User: The target is a DUF3846 domain-containing protein from Eubacteriales.

Target sequence: MSENEIRVLYVQPGKYPEERTIPNTLRALQELVGGDIECCRPWRDSVCVICNDSGKIDGLPPNRLYGHTDFLAGSFVVCGNGGEDFISLTDRQVFLYERLYHNPVVFLPTPHGLLPMKCTPEQYEQFQRDGNKLKIKPIDHGER

Starting binder: MKSLKKLKKIVEELKKNENESVAELLKIRERLKKEFGDKSDEIEEAVIKYVINGNSSDEEEADKALKKALEKFFEEQ

Folding the sequences together gives this model.
């Protein structure tokens, strides 16, 4: 295991996860998330999800689900949790977390809250070009 | 559905083989595609959440929660 560099997953809004090898430093992590970091542990597995600690306040776009109805704002990094330091993901962890976070998500506002919808990067950019102003309309029951 | 028994076996393989190679993990993905078709991605995500969350030392309780979640996906077809 390289303590000077770590293998991580980098997950950006609208994109598929990307495996990266980065310096194991606070600054490298801050550059990827775009600010000060927050380390979340949403899973019992030995990983950290590293995100921007003020991302929601700063208006960073919702990226992926966090729990049932919450979201991770902005780009985030998945790395191994070595306890006192961050460590590389194993091959198994890269495989599992790439699938877990694979699809970009658009968060569609509805009267009941945000509705997460998996999409491709191409579809994500389409939503962004349209100003992300889609509203849920009543379903036409004509043929169905 | 007999597919639930096959899924349970796949879950056990994922839990048991913490150090298994990417090649073995890809074989599991192909089995999921064969068994579940266009739902295989959603089912794989559910299996992965179950495996990585390990939200109970009691495998029976965690297994019951996974079954309930997957039954919902199949019944909403």
């Amino acid at each position: 295991m390289s303590e000077n560099e770590i293998r991580v997953l980098y997950v950006q809004p609208g994109k598929y996860p990307e495996e990266r090898t980065i310096p194991n430093t606070l600054r490298a992590l801050q550059e990827l998330v775009g600010g000060d970091i927050e380390c979340c542990r949403p899973w019992r597995d030995s990983v950290c999800v590293i995100c921007n600690d003020s991302g929601k306040i700063d208006g960073l776009p919702p990226n992926r689900l966090y729990g049932h109805t919450d979201f991770l704002a902005g780009s985030f990094v998945v790395c191994g949790n070595g306890g006192e330091d961050f460590i590389s993901l194993t091959d198994r962890q890269v495989f599992l977390y790439e699938r877990l976070y694979h699809n970009p998500v658009v968060f569609l506002p509805t009267p009941h809250g945000l509705l997460p919808m998996k999409c491709t990067p191409e579809q994500y950019e389409q939503f962004q070009r349209d100003g992300n102003k889609l509203k849920i309309k009543p379903i036409d029951h004509g043929e169905r | 559905m007999k597919s639930l028994k096959k899924l349970k076996k796949i879950v056990e393989e994922l839990k048991k083989n913490e150090n298994e190679s990417v090649a073995e993990l890809l074989k599991i993905r192909e089995r999921l595609k064969k068994e579940f078709g266009d739902k295989s991605d959603e089912i794989e995500e559910a299996v992965i959440k179950y495996v990585i969350n390990g939200n109970s030392s009691d495998e029976e309780e965690a297994d019951k929660a996974l079954k309930k979640a997957l039954e919902k996906f199949f019944e909403e077809q």

All structures and binding effects here are computed rather than measured.

Characterise the predicted outcome of the binder change E44->D.

Reply: Greatly impaired binding is predicted. In the starting design, our baseline, E44 on binder helix 3 lies against target R99 and forms a salt bridge with it. Aspartate keeps the charge but is one carbon shorter, so reach may matter, although this candidate has no reliable pose to check.

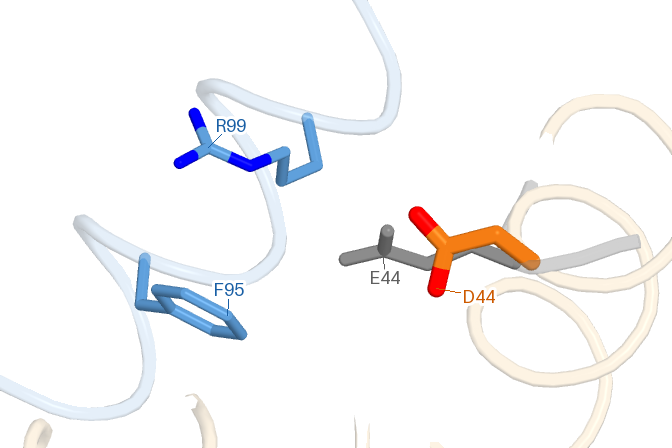
E44->D beside target F95 and R99, with the old side chain gray, the new one orange and target residues blue. Throughout, dashed lines are the polar contacts of just the one model drawn; the discussion ignores those that don't recur across predictions.

User: Could I52->G boost predicted affinity?

Reply: No, it is expected to reduce it sharply. Binder I52, on helix 3, nestles against target W43, D45 and Y97 and makes backbone hydrogen bonds with R44 and D45. No convincing complex emerges with glycine, which plausibly sacrifices the hydrophobic packing and loosens that backbone.

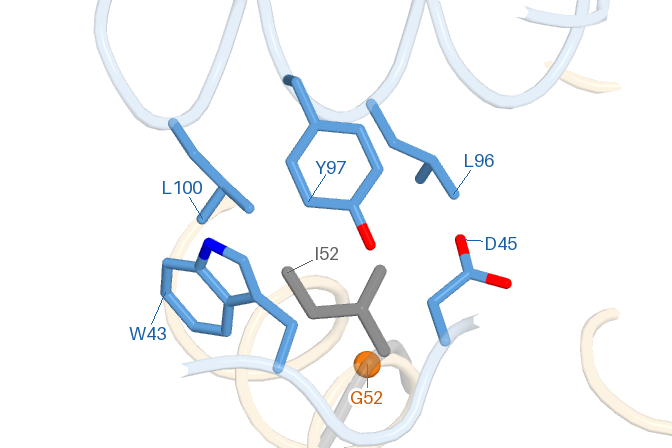
I52->G among target W43, D45, L96, Y97 and L100.

User: Say whether E45->P/N53->D hurts or helps.

Reply: It hurts predicted binding badly. On helix 3, binder E45 pairs with target K118, and binder N53 rests on target W43. The candidate's placement is uncertain. Proline removes a charge and may distort the helix, but the two changes' effects cannot be separated.

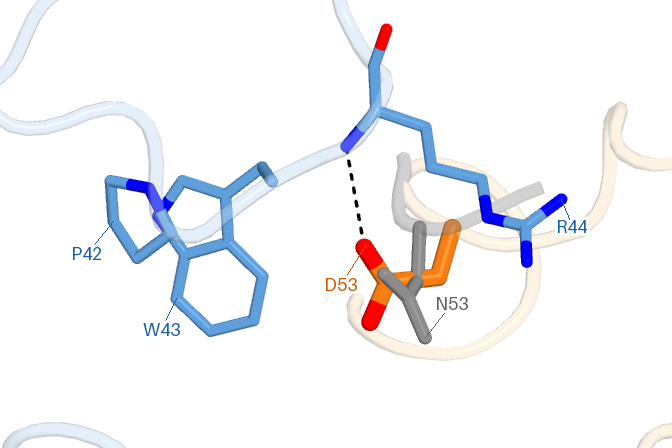
N53->D near target P42, W43 and R44.

User: Before I order L25->M/D41->Q/E44->D, is it expected to hurt binding?

Reply: Yes, predicted binding suffers heavily, leaving no dependable pose. Binder L25, on helix 2, meets target R92 and F95, while binder D41 only grazes target R99. E44->D is damaging alone and could account for the loss.

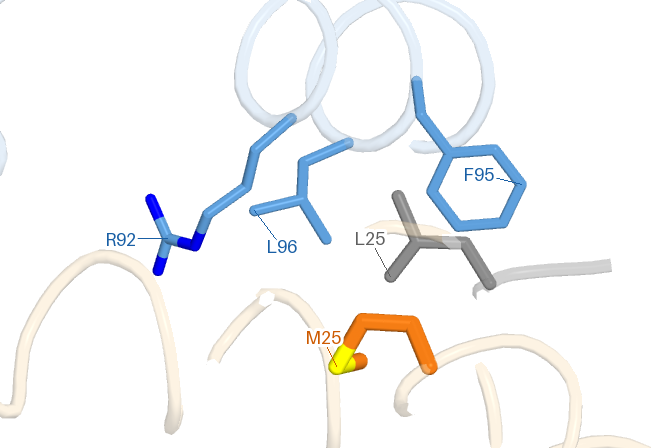
L25->M with target R92, F95 and L96.

User: What is the outcome of E44->R?

Reply: Severely impaired binding is predicted. The binder glutamate that pairs with target R99 becomes positive like its partner. Repulsion is a reasonable inference, though the new contacts cannot be assigned.

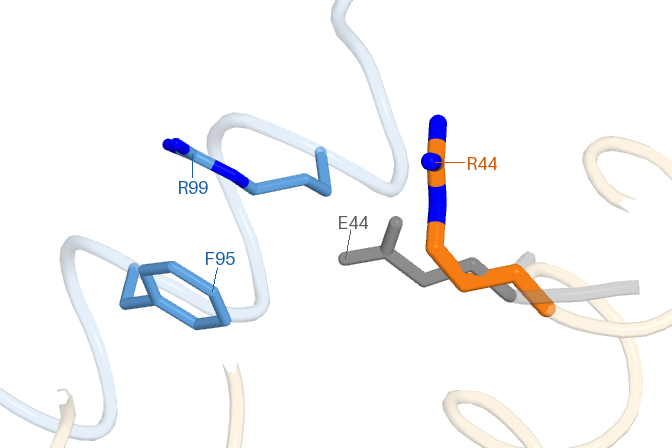
E44->R next to target F95 and R99.

User: Could E18->L/E44->M/I48->V improve the design?

Reply: No, computed binding falls steeply. In the baseline, binder loop residue E18 touches target R92, and binder I48, on helix 3, sits against target L96 and R99. Methionine cannot keep binder E44's salt bridge, but without a trustworthy pose no single change takes the blame.

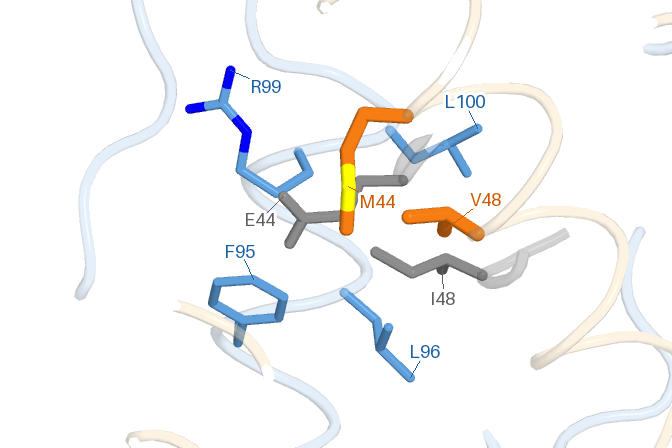
I48->V and E44->M with target F95, L96, R99 and L100.

User: Does N53->D/G54->Q/N55->L hurt or help?

Reply: It hurts modelled binding greatly, and no clear pose results. Binder N53 leans on target W43, while G54 and N55 in the following loop brush target R44. Replacing glycine might strain the turn, or N53->D, shared with an earlier poor candidate, might be responsible.

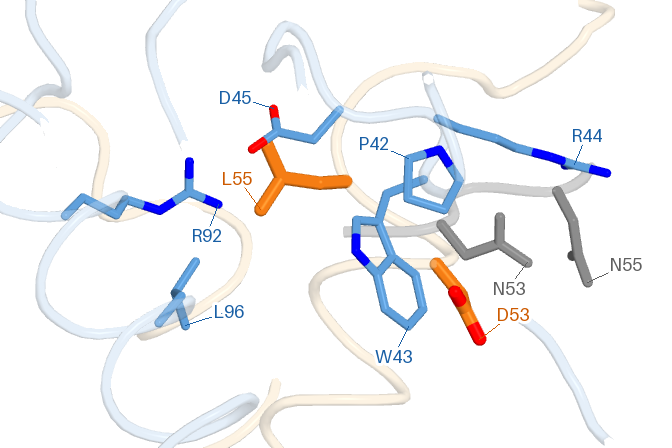
N53->D and N55->L with target P42, W43, R44, D45, R92 and L96.

User: Before I put I48->V on the order sheet, does it hurt?

Reply: No, it actually helps predicted binding and becomes the baseline. Valine keeps isoleucine's contacts with target L96 and R99, and binder D41 now settles against R99 too. Trimming one carbon may let helix 3 seat more comfortably while keeping this spot hydrophobic.

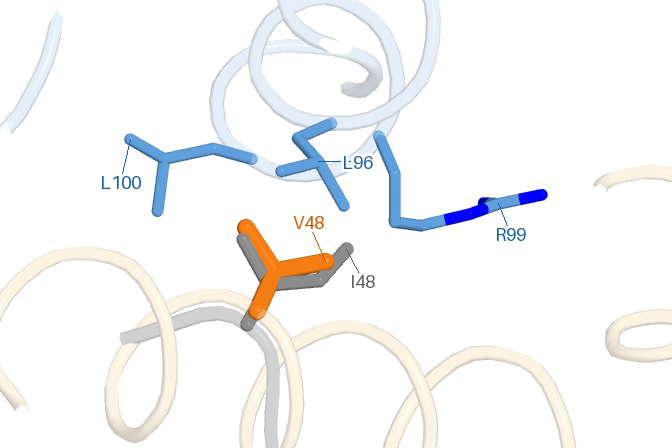
I48->V beside target L96, R99 and L100.

User: Characterise the outcome of E18->P/E20->A/N55->D.

Reply: Improved binding is predicted, so all three loop changes join the baseline. Binder position 18 still skims target R92 and now T90, position 20 gains faint contact with target D91 and R92, and position 55 still brushes target R44. Binder E44 gains packing against target F95, while binder N53 loses a hydrogen bond to target R44's backbone. Proline may stiffen its loop and aspartate may suit the nearby arginine, but neither is tested alone.

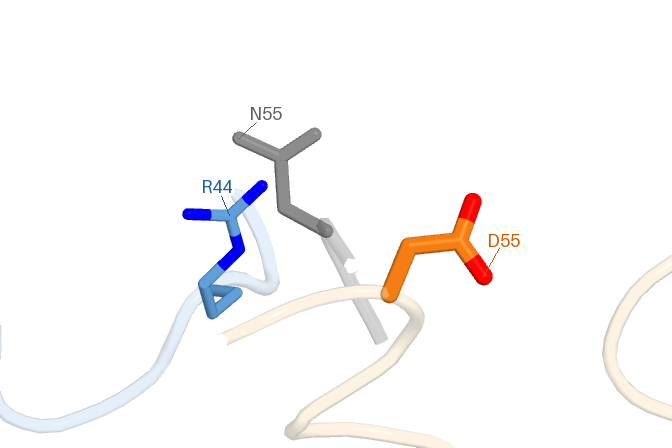
N55->D near target R44.

User: Could E44->L/G54->I boost predicted affinity?

Reply: No, a large drop is expected, with no reliable pose. Binder E44 now contacts target F95 as well as R99, and leucine cannot form its salt bridge. Binder G54 has no lasting target contact, though isoleucine could restrict its loop. Either change may contribute.

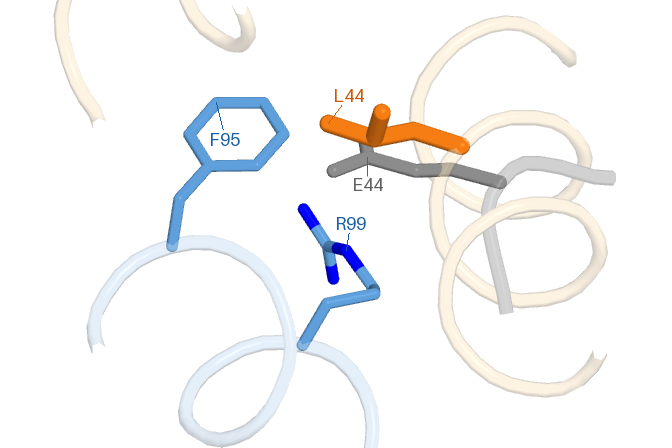
E44->L, laid onto the earlier design's pose, with target F95 and R99.

User: Say whether P18->I/D38->Y/E44->L hurts or helps.

Reply: It hurts computed binding severely, and the candidate cannot be placed with confidence. Binder P18 only skims target T90 and R92, and binder loop residue D38 has no consistent partner. E44->L recurs, again accompanied, so its own effect stays unclear.

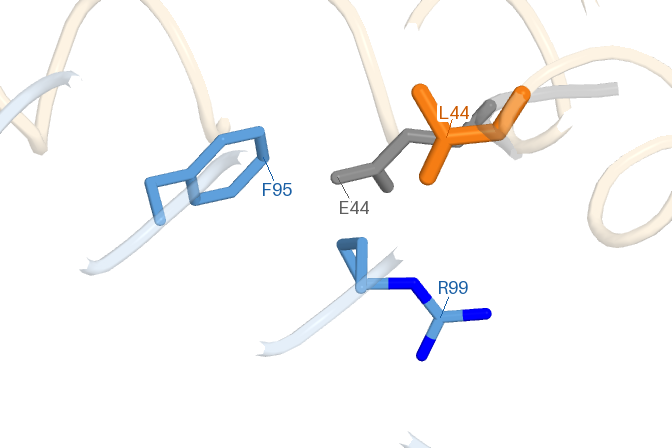
E44->L beside target F95 and R99.

User: Before I order R29->L/V48->I, does it do harm?

Reply: Yes, predicted binding suffers. On binder helix 2, L29 keeps arginine's contact with target F95 and replaces a like-charge encounter with target R99 by packing. Binder I48 additionally reaches target L100. However, the pose shifts: binder D41 loses its packing and salt bridge with R99, and backbone hydrogen bonding to target R92 passes from binder L14 to P18 and A20. Restored bulk at 48 may contribute, given valine's earlier advantage.

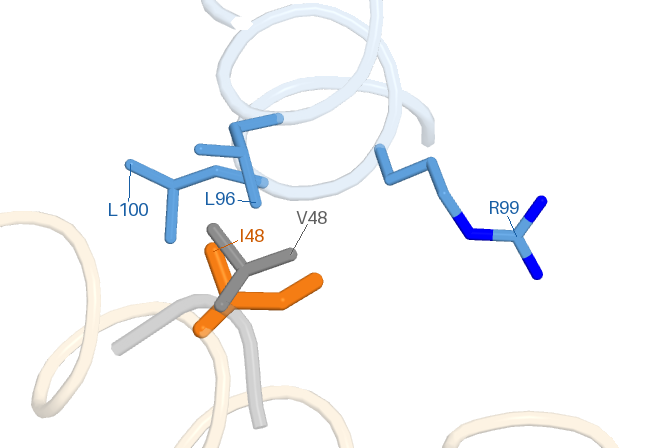
V48->I with target L96, R99 and L100.

User: How does L14->A/K39->D fare?

Reply: Greatly impaired binding is predicted. Binder position 14, on helix 1, loses its backbone hydrogen bond to target R92, while position 39 has no stable target contact either way. Binder E44 and E45 lose packing against target F95 and R99 respectively, despite new contacts elsewhere. Alanine has the same backbone, so leucine's bulk may help position it, though K39->D could also matter.

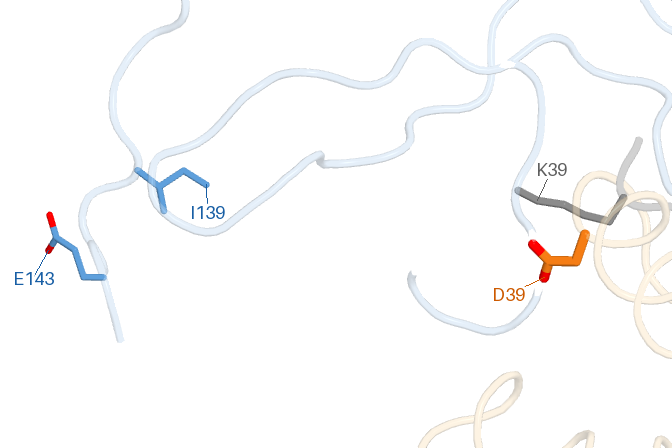
K39->D with target I139 and E143.

User: Could K15->R/E44->R strengthen modelled binding?

Reply: No, it is expected to weaken it sharply. Binder position 15 grazes target R92 either way. Binder R44 still touches target R99, but trades the salt bridge for like charges and loses target F95. Binder I52 also loses its backbone bond to target R44. Repulsion fits the result for E44->R alone.

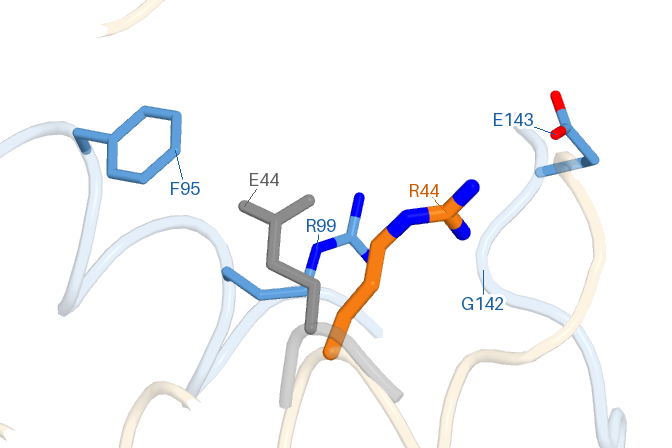
E44->R with target F95, R99, G142 and E143.

User: Does Y50->I/S57->D hurt or help?

Reply: It helps predicted binding, and both changes enter the baseline. Binder position 50, on helix 3, has no persistent target contact before or after. Binder loop residue D57 newly brushes target R44, and binder E61 leaves target H68. Attraction to the arginine is possible, but the contacts do not really explain the gain.

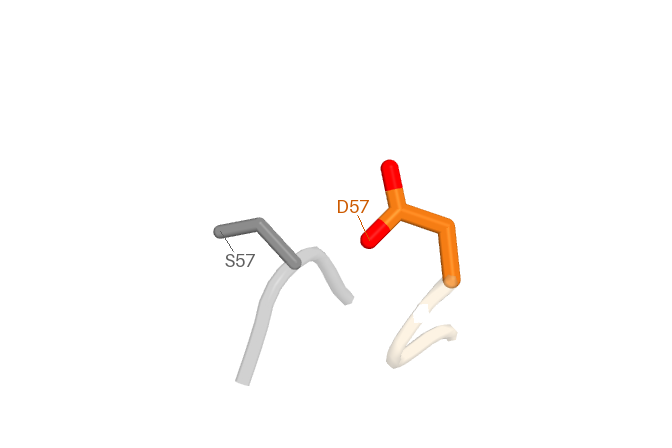
S57->D, with the old binder laid onto the new pose and no target residue close enough to draw.

User: Before K5->E/E44->L goes on the order sheet, does it hurt?

Reply: No, it is predicted to be essentially neutral, and the baseline stays. Binder position 5, on helix 1, remains off the interface. Binder L44 keeps the packing against target F95 and R99 without the salt bridge, while binder V51 gains target L96 and binder R29 loses F95. Packing at 44 may therefore suffice in this background.

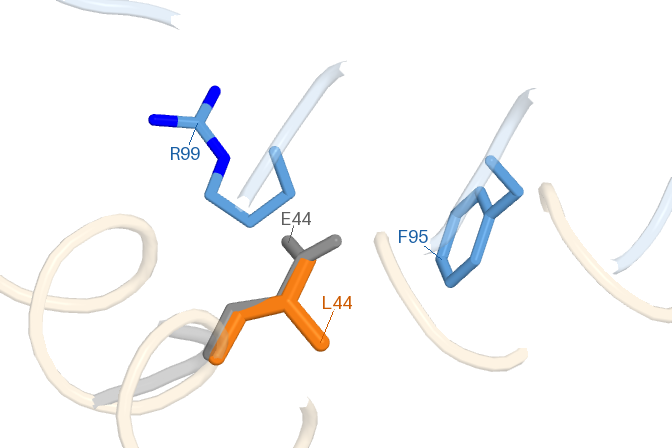
E44->L against target F95 and R99.

User: Which design is best overall, and what does this target want?

Reply: The best carries E18->P/E20->A/I48->V/Y50->I/N55->D/S57->D and is predicted to bind far better than the start, with a confidently modelled interface.

Final binder: MKSLKKLKKIVEELKKNPNASVAELLKIRERLKKEFGDKSDEIEEAVVKIVINGDSDDEEEADKALKKALEKFFEEQ

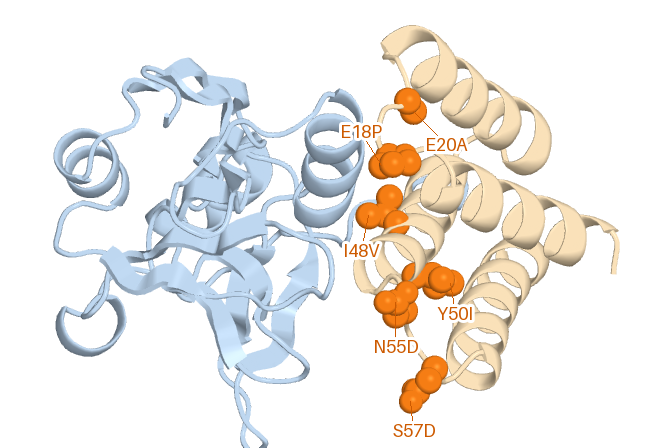
The whole final complex, with the target pale blue, the binder pale orange and side chains that differ from the start as orange spheres.

The predictions favor hydrophobic packing along the target helix: binder L25 against target R92 and F95, and a compact valine at binder 48 against target L96 and R99. Binder I52 supplies a larger hydrophobic side chain for target W43, L96 and Y97, plus backbone bonds to target R44 and D45.

Around that core, they favor acidic groups facing the target's positive charges, with binder D41 and E44 pairing with target R99, and binder E45 with target K118. Backbone hydrogen bonds link binder L14 and N17 to target R92, and binder D55 to target R44.

On the binder, they disfavor aspartate or arginine at 44, glycine at 52 and, less strongly, isoleucine at 48. Leucine at 44 is tolerated in only one combination, so glutamate remains the safer choice. Proline at 45 and alanine at 14 are suspect, though each appears only alongside another change.